Engineer: The target is a Nudix hydrolase domain-containing protein from Actinomycetes.
Target sequence: MAELPRHSVSVAGVVVRDDGRILVIRRADDGRWEPPGGVLELDETFEEGVRREVREETGVAVTVTRLTGVYKNLRRGVVALVFHCTPRTAREVGSSGGASPVDPPVGPRDGEAREVRWMSRDEVERMMLPAYAVRVGDAMARSGVAVRVHDGAVLLDTSAP
Starting binder, the first parent sequence: SLSEEELREKFSKLLPPDLKEEQRKYLVDVLVNFSIMTEVHQENYDEGKISKDVLKEEVEDLYSIAKNKIEKKGGDKKKALEILKKLKDDILSQ

In silico complex, binder last:
């Protein structure tokens, strides 16, 4: 009999710094710029997965604020859940009295990320493939959750709600 | 292969000298990113991680996206499109 269709679930964080720059990684396996993220583990909540992936790939600790979009990659069978996040300050990560000299390190943490950068919105539009650049805009919208379908590179023309 | 900084210098010199700074930066960013992404696919092909058909498909997709980004901006884009086409052709004619 045919196997049941299978999807993998990924989570990602659009991490917005107070100056509006966005935390992004360049993937080692294809050179693409994307928000940090990866496969959700079976024993994690969504927030736990986002915090873990962002920390592992970039060294940045984050507060996860809200779900901002759901993106289905038709070519690979991946459903990605993307969340707006803010970076935690040194005070938020546990210094007594609000004075910690240690910021989270910024840089590659595992073999999946080749580079880590804080990009402006304009850089995101120039450097990311359309299917991923749109996630930054979706996360910065005042409200709502985008639902989009793509082929790994560009959005696909599907019926809108 | 060239570093990102070396690629930026190379493409900036190849583009017309009278471009506005923001137009130049835009075109250089698009060309550099295309070159880096396609270089990773080329490396994967050279290492046997992907087939030649996959390499061709990925490079053609990236080319189409980069071309569209260049065409969306106003101004003189002819040289940028020529550079992009040559980058693609050099990869796919091997």
């Amino acid at each position: 009999m045919a196997e049941l269709p299978r999807h993998s679930v990924s989570v990602a964080g659009v991490v917005v710094r107070d100056d509006g720059r966005i935390l992004v990684i360049r993937r080692a396996d294809d050179g693409r710029w994307e928000p940090p993220g990866g496969v959700l583990e079976l024993d994690e909540t969504f927030e736990e997965g986002v915090r873990r992936e962002v920390r592992e790939e970039t060294g940045v600790a984050v507060t996860v604020t809200r779900l901002t979009g759901v993106y289905k990659n038709l070519r690979r069978g991946v459903v990605a859940l993307v969340f707006h996040c803010t970076p935690r300050t040194a005070r938020e990560v546990g210094s007594s009295g609000g004075a910690s000299p240690v910021d989270p390190p910024v840089g590659p943490r595992d073999g999946e990320a080749r580079e880590v950068r804080w990009m402006s919105r304009d850089e995101v539009e120039r450097m990311m493939l359309p299917a991923y650049a749109v996630r930054v805009g979706d996360a910065m919208a005042r409200s709502g959750v985008a639902v989009r379908v793509h082929d790994g590179a560009v959005l696909l023309d599907t019926s809108a709600p | 292969s060239l570093s990102e900084e070396e690629l930026r210098e190379k493409f900036s010199k190849l583009l017309p000298p009278d471009l506005k700074e923001e137009q130049r930066k835009y075109l250089v960013d698009v060309l550099v990113n295309f070159s880096i992404m396609t270089e990773v696919h080329q490396e994967n092909y050279d290492e046997g991680k992907i087939s030649k058909d996959v390499l061709k498909e990925e490079v053609e997709d990236l080319y189409s996206i980069a071309k569209n980004k260049i065409e969306k901006k106003g101004g003189d884009k002819k040289k940028a499109l020529e550079i992009l086409k040559k980058l693609k052709d050099d990869i796919l004619s091997q």
Nobody has measured binding here; the structures and the effects of each substitution are all computed by a structure prediction model.

Engineer: Consider the first candidate, Glu4Ser + Ile65Leu, with one change in the binder's helix 1 and one in helix 3. Does it raise, lower, or preserve binding to the target?

Analyst: Lowers it, by a large predicted margin, so neither substitution is carried forward. In the parent sequence, Glu4 forms a salt bridge with the target's Arg117, though it also sits near the like-charged Glu115. Ile65 packs against the target's Leu129, Pro130 and Val154. The model finds no clear placement for the variant, so its new contacts can't be read. Serine has no charge to offer Arg117, which may contribute, but the pair can't be separated.

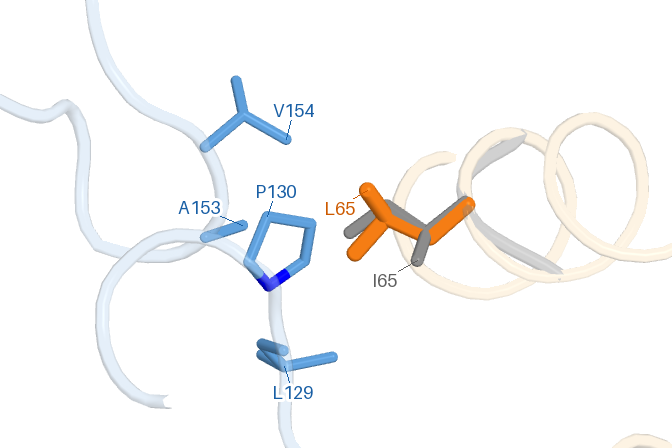
Ile65Leu laid onto the earlier design's pose, with the old side chain gray, the new one orange, and the target's Leu129, Pro130, Ala153 and Val154 blue. Throughout, dashed lines are the polar contacts of just the one model drawn; the discussion ignores those that don't recur across predictions.

Engineer: Next is Ile36Val in helix 2 with Glu57Ala in helix 3. Does this candidate leave binding intact?

Analyst: No, it is predicted to impair binding, and the parent sequence stands. Val36 still packs on the target's Arg26, as Ile36 did. Glu57 had a salt bridge with the target's Arg75, and Ala57 has no steady contact at all. Val40 picks up packing on the target's Asp29, without rescuing the result. The lost charge pair is the clearest change, since alanine can't replace it, but valine's smaller size may matter too.

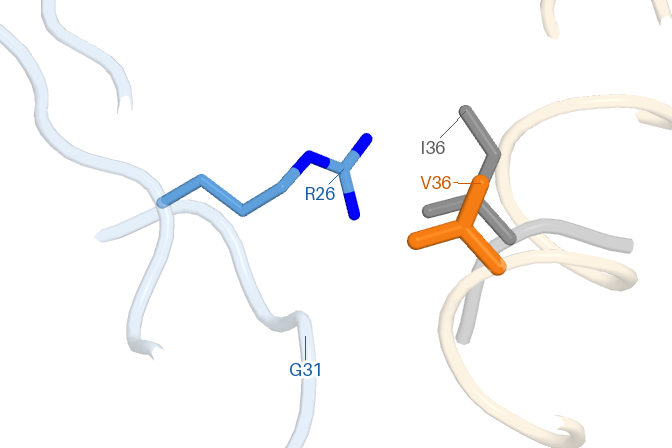
Ile36Val, shown with the target's Arg26 and Gly31.

Engineer: Describe how the Glu58Arg variant, a charge reversal in helix 3, binds the target compared with the parent sequence.

Analyst: It is predicted to bind about as well as the parent, which is kept. Glu58 makes a salt bridge with the target's Arg32. Arg58 loses that and lies near another positive residue, the target's Arg76. Two contacts elsewhere also fade: Asp29 on Met127 and Leu62 on Leu129. On charge alone I would expect a penalty, so the contacts don't explain the even result. It does suggest that the Arg32 salt bridge contributes little to the prediction.

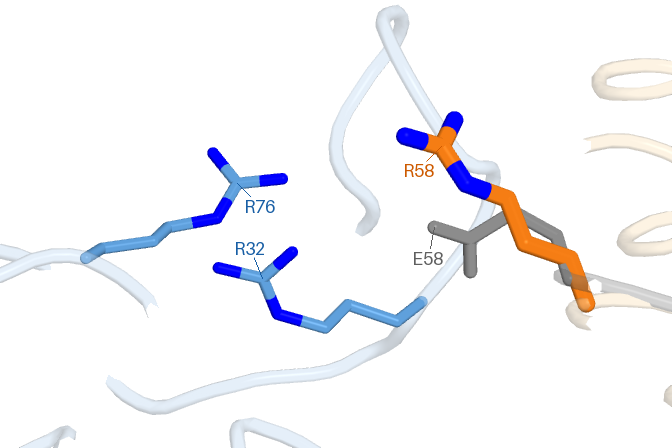
Glu58Arg, shown with the target's Arg32 and Arg76.

Engineer: Consider Glu57Leu + Glu58Phe, which swaps two neighboring acids in helix 3 for hydrophobic residues. Does it raise, lower, or preserve binding?

Analyst: Preserves it, according to the prediction, and the parent sequence remains. Both salt bridges go, Glu57's with the target's Arg75 and Glu58's with Arg32. Leu57 only grazes Arg75, and Phe58 finds no lasting partner. Asp29 also stops packing on Met127. Losing both charge pairs at no clear cost suggests that neither is essential, and it makes the missing Arg75 salt bridge a less certain reason for the Ile36Val + Glu57Ala result.

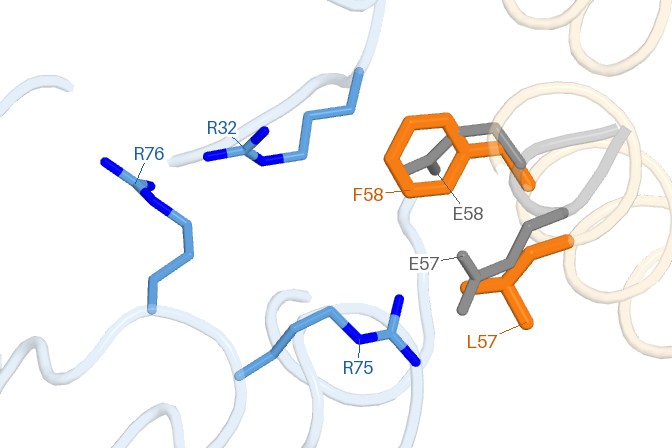
Glu57Leu and Glu58Phe, shown with the target's Arg32, Arg75 and Arg76.

Engineer: Now Lys25Tyr in helix 2 with Glu58Val in helix 3. Does that leave binding intact?

Analyst: No, the model expects much weaker binding, and both substitutions are dropped. Lys25 sits near the target's Arg126, a like charge, while Glu58 holds its salt bridge with Arg32. No dependable arrangement emerges for the variant, so there are no new contacts to compare. Removing a positive charge beside Arg126 might have been expected to help, so the known contacts don't account for the drop. Because position 58 has already tolerated other changes, Lys25Tyr is the likelier problem, though that is only an inference.

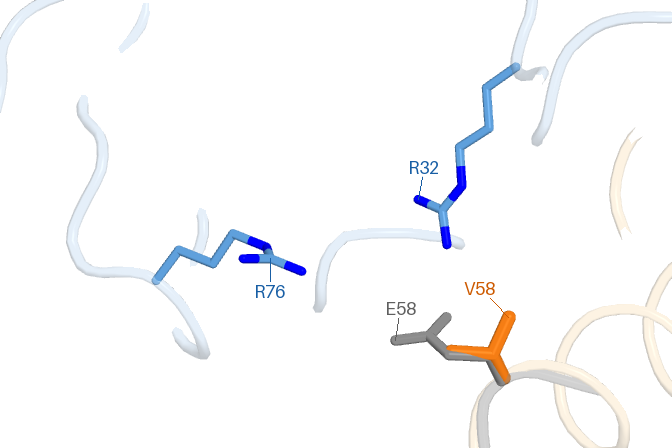
Glu58Val laid onto the earlier design's pose, with the target's Arg32 and Arg76.

Engineer: Describe how the Met37Gln + Asp61Leu variant, changed in helices 2 and 3, binds compared with the parent sequence.

Analyst: Its predicted binding is about the same, so the parent stays. Met37 packs on the target's Gly31, Arg32 and Leu129. Gln37 keeps only Gly31, adding a hydrogen bond to its backbone. Asp61 gives up a salt bridge with the target's Arg75, and Leu61 packs on Ala153 instead. Asp29's packing on Met127, Asn33's hydrogen bond to Arg26 and Glu57's salt bridge with Arg75 also disappear. The new contacts may offset the losses, since glutamine can hydrogen-bond and leucine suits a small nonpolar neighbor.

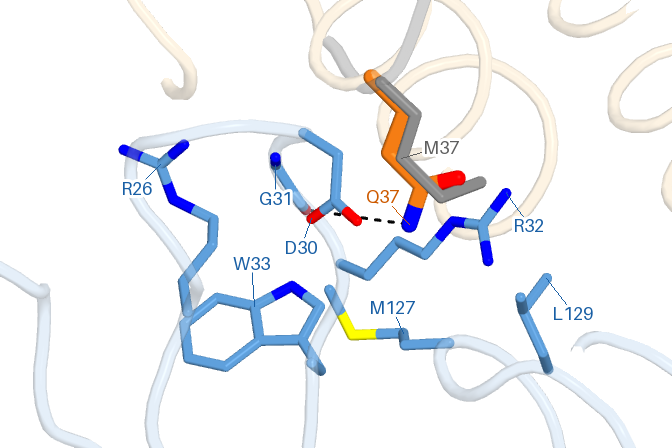
Met37Gln, shown with the target's Arg26, Asp30, Gly31, Arg32, Trp33, Met127 and Leu129.

Engineer: Consider Ile36Leu + Glu43Asp, both in helix 2. Does it raise, lower, or preserve binding?

Analyst: Lowers it, and the predicted loss is large; the parent sequence is unchanged. Ile36 packs on the target's Arg26, whereas Leu36 scarcely meets it. Position 43 has no steady contact before or after. Asn33 loses its hydrogen bond to Arg26, and Leu62 loses its packing on Leu129. Leucine is as nonpolar as isoleucine but differently branched, so shape may be what matters at position 36. The Glu43Asp change can't be ruled out as a contributor.

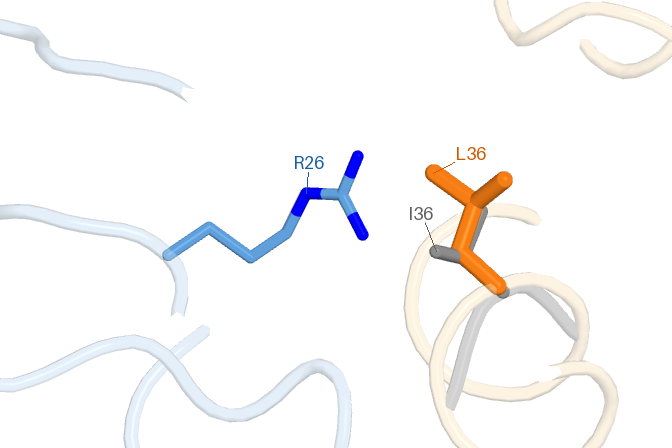
Ile36Leu, shown with the target's Arg26.

Engineer: Asn33Asp is a single substitution in the middle of helix 2. Does it leave binding intact?

Analyst: No, it is predicted to impair binding severely, and Asn33 stays. That asparagine hydrogen-bonds to the target's Arg26 and to the backbone of Met127, and it also packs on Met127. With aspartate the model reaches no settled pose, so the fate of those contacts is unknown. A negative charge might have suited Arg26, yet it is a poor match for the nonpolar side chain of Met127, which may be the larger effect.

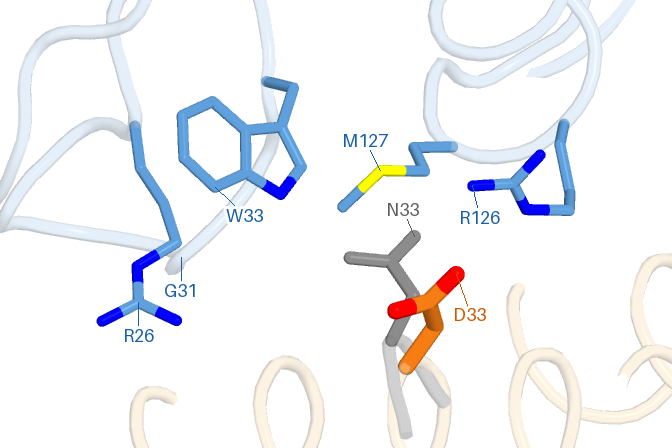
Asn33Asp, shown with the target's Arg26, Gly31, Trp33, Arg126 and Met127.

Engineer: Describe how the Val30Trp + Val40His variant, with both changes in helix 2, binds compared with the parent sequence.

Analyst: It is predicted to bind far more weakly, so both valines are retained. Val30 makes only slight contact with the target's Arg126, and Val40 packs on the target's Asp30. The variant's pose is too uncertain to show what the new side chains do. Both replacements are larger than valine, so crowding is a plausible cause, but the prediction doesn't say which one is responsible.

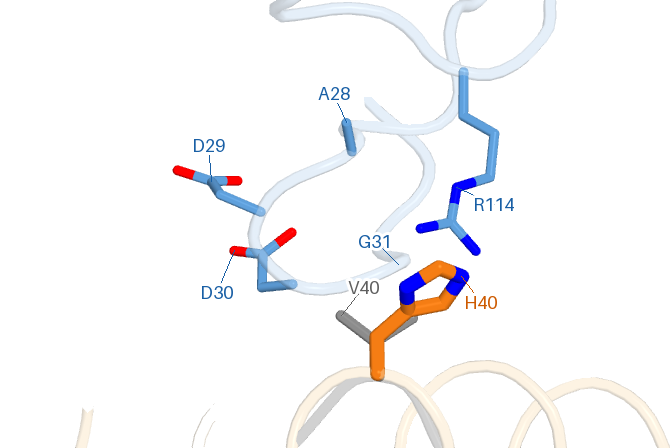
Val40His laid onto the earlier design's pose, with the target's Ala28, Asp29, Asp30, Gly31 and Arg114.

Engineer: Consider Lys25Met + Asp29Asn, which removes two charges from helix 2. Does it raise, lower, or preserve binding?

Analyst: Lowers it, with a large predicted drop, and the parent sequence keeps both charges. Lys25 lies near the like-charged Arg126 of the target. Asp29 forms a salt bridge with that same arginine and packs on it and on Met127. The model can't place the variant reliably. Asparagine is close to aspartate in size but carries no charge, so losing the attraction to Arg126 is a reasonable suspect, with Lys25Met not excluded.

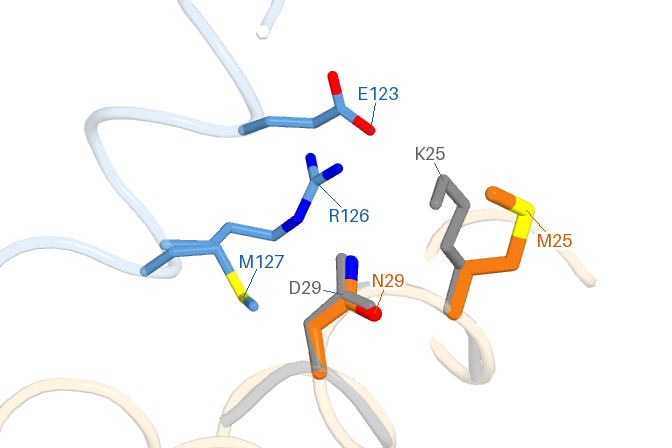
Lys25Met and Asp29Asn laid onto the earlier design's pose, with the target's Glu123, Arg126 and Met127.

Engineer: Back to position 33, this time with Asn33Ala alone. Does it leave binding intact?

Analyst: Yes, and it is predicted to improve it greatly. Ala33 is carried forward into a new parent sequence. The hydrogen bonds to the target's Arg26 and to the backbone of Met127 are gone, but packing on Met127 remains, and Val40 now also packs on Gly31. A small nonpolar side chain may simply suit Met127 better than a polar or charged one, which also fits the poor showing of aspartate. Even so, the contacts alone don't explain so large a gain.

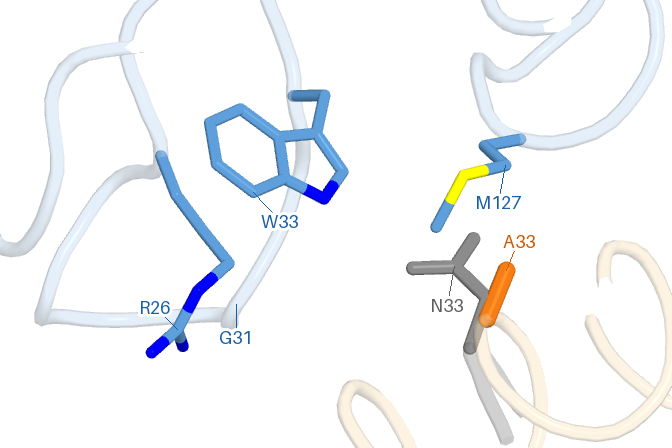
Asn33Ala, shown with the target's Arg26, Gly31, Trp33 and Met127.

Engineer: Describe how Ser12Asn + His41Asn, in helices 1 and 2, binds compared with the Ala33 parent.

Analyst: It is predicted to bind more tightly, so both asparagines join Ala33 in the parent sequence. The interface offers little explanation. Position 12 has no steady target contact with either residue, and position 41 just brushes the target's Asp30 both before and after. The benefit may arise away from the interface, but the contacts can't show that, nor can they divide the credit.

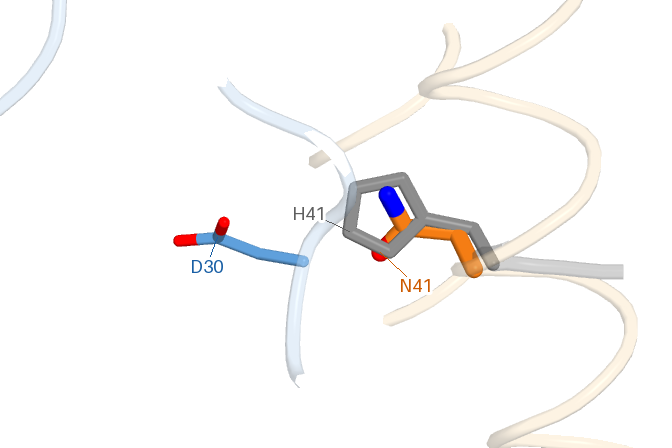
His41Asn, shown with the target's Asp30.

Engineer: Consider Val30Trp again, now paired with Ile65Val in helix 3. Does it raise, lower, or preserve binding?

Analyst: Lowers it, by a wide predicted margin, and the parent sequence is kept. Here Val30 packs on the target's Arg126, and Ile65 packs on Leu129, Pro130 and Val154. Once more the variant has no trustworthy pose. Tryptophan is much bulkier than valine, and valine is smaller than isoleucine, so poor fit at either site could be to blame. Val30Trp has now failed in two different pairs, which raises suspicion without isolating it.

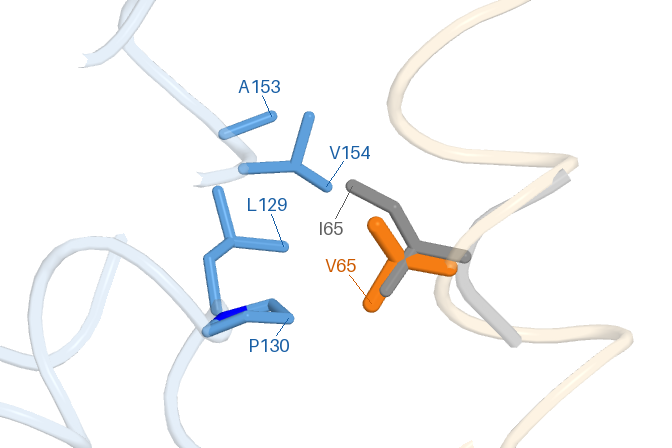
Ile65Val laid onto the earlier design's pose, with the target's Leu129, Pro130, Ala153 and Val154.

Engineer: Next come two helix 3 changes, Asp61Thr + Lys69Arg. Do they leave binding intact?

Analyst: Yes, and they are predicted to improve it; both enter the parent sequence. Asp61 loses its salt bridge with the target's Arg75, and Thr61 makes only light contact with Ala153. Lys69 hydrogen-bonds to the backbone of the target's Glu125, Arg126 and Met128. Arg69 keeps all of those and also packs on Arg126. Ile65 no longer packs on Leu129. Arginine's larger side chain may give it the extra packing, though the gain belongs to the pair.

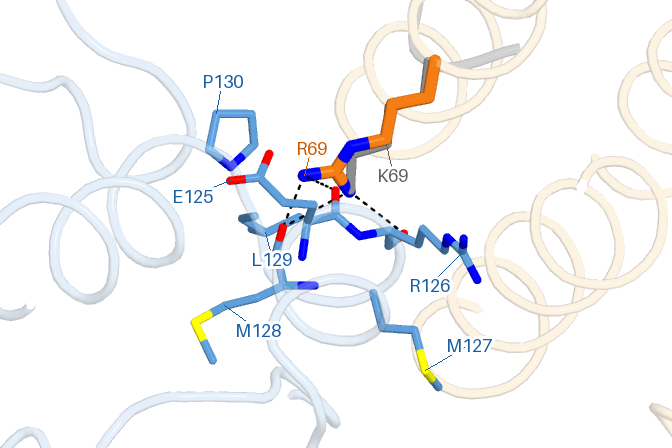
Lys69Arg, shown with the target's Glu125, Arg126, Met127, Met128, Leu129 and Pro130.

Engineer: Describe how the Tyr26Asp + Val32Ile variant, both in helix 2, binds compared with this parent sequence.

Analyst: It is predicted to bind more weakly, so Tyr26 and Val32 stay. Tyr26 packs on the target's Arg126. Asp26 does too and even adds a salt bridge, but Arg69 loses its own packing on Arg126. Arg8 also moves out of range of the like-charged Arg117. Position 32 barely meets Met127 in either form. The new charge pair evidently doesn't make up for the rest, perhaps because the aromatic ring is missed.

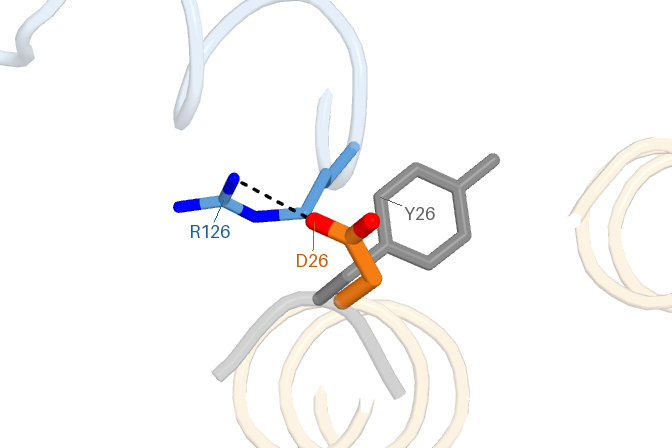
Tyr26Asp, shown with the target's Arg126.

Engineer: Consider Asp29Glu + Met37Thr, also in helix 2. Does it raise, lower, or preserve binding?

Analyst: Lowers it, and the predicted loss is large, so the parent sequence holds. Asp29 has a salt bridge with the target's Arg126 and packs on it and on Met127, despite lying near the like-charged Glu123. Glu29 keeps only the packing on Arg126. Met37 packs on Arg32 and Leu129, while Thr37 merely skims its surroundings. Lys25 loses its salt bridge with Glu123, and Leu62 its packing on Leu129. A new backbone hydrogen bond from Ile36 to Arg26 and a salt bridge from Glu43 to Arg114 don't compensate. Threonine's smaller size may explain the weaker packing at 37.

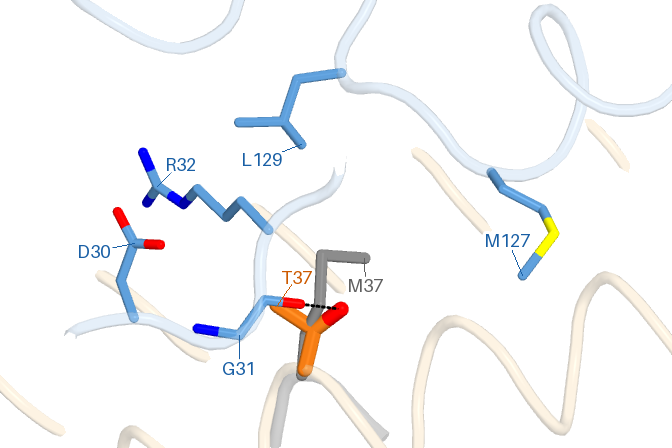
Met37Thr, shown with the target's Asp30, Gly31, Arg32, Met127 and Leu129.

Engineer: Does Arg8Tyr in helix 1 with Tyr26Glu in helix 2 leave binding intact?

Analyst: No, the prediction is that it impairs binding, and neither is adopted. Arg8 sits near the target's Arg117, a like charge, and Tyr8 escapes that but only touches Met127 lightly. Glu26 still packs on Arg126, as Tyr26 did. The contacts show no obvious cause. Loss of the aromatic ring at 26 is one possibility, consistent with the aspartate result there.

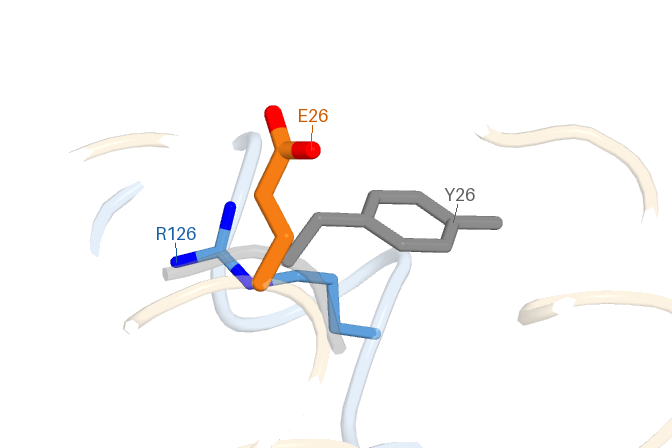
Tyr26Glu, shown with the target's Arg126.

Engineer: Describe how the Met37Pro + Glu58Ser variant, in helices 2 and 3, binds compared with the parent sequence.

Analyst: It is predicted to bind far more weakly, and the parent sequence is retained. Met37 packs on the target's Arg32 and Leu129, and Glu58 has its salt bridge with Arg32. The model gives no firm pose for the variant. Proline tends to disrupt a helix, and position 37 lies within one, so that is the likelier cause. Glu58Ser can't be cleared outright.

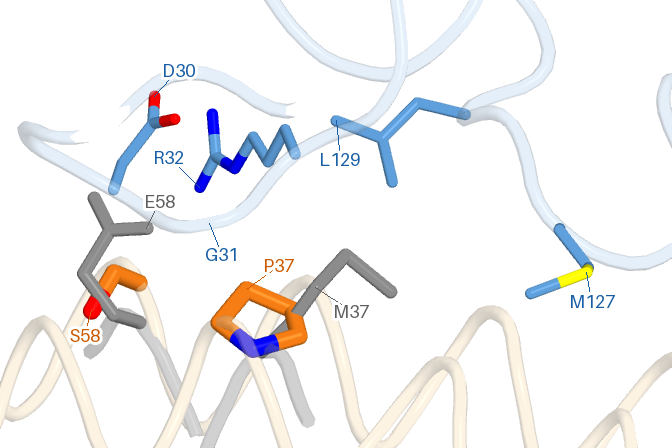
Met37Pro and Glu58Ser, shown with the target's Asp30, Gly31, Arg32, Met127 and Leu129.

Engineer: Which design stands as the overall best?

Analyst: The parent sequence carrying Asn33Ala, Ser12Asn, His41Asn, Asp61Thr and Lys69Arg. It is predicted to bind far better than the starting binder.
Final binder sequence: SLSEEELREKFNKLLPPDLKEEQRKYLVDVLVAFSIMTEVNQENYDEGKISKDVLKEEVETLYSIAKNRIEKKGGDKKKALEILKKLKDDILSQ

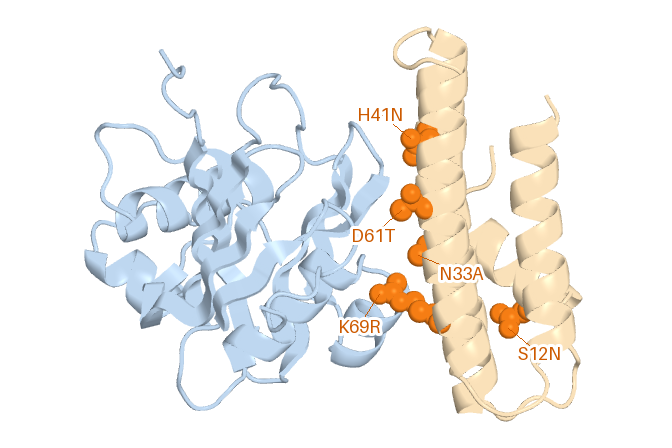
The whole final complex, with the target pale blue, the binder pale orange, and the side chains that differ from the start as orange spheres.

Engineer: What, then, does this target want from a binder?

Analyst: The predictions favor a helix 2 that lies against the target's Arg126 and Met127, supported by helix 3. Position 33 gives the clearest lesson, because it was changed alone: small, nonpolar alanine is favored beside Met127, and aspartate is to be avoided. Around Arg126, they favor keeping aromatic Tyr26, acidic Asp29 and compact Val30. Acids at 26, asparagine or glutamate at 29, and tryptophan at 30 all appear only in losing pairs. Lys25 is also best kept, and a long, positive side chain at 69 can reach the backbone nearby.

For nonpolar contacts, Ile36 and Ile65 are the safer choices, since even close relatives sit in losing pairs. Met37 suits its site; glutamine is tolerated in one pair, while threonine and especially proline look risky. The acids at 57, 58 and 61 face the target's arginines, but their salt bridges seem dispensable: several replacements hold even, and Thr61 belongs to an improved pair. So the predictions favor good packing along helix 2 over collecting every possible charge pair. Most of these lessons rest on paired substitutions and remain tentative until each is tested alone.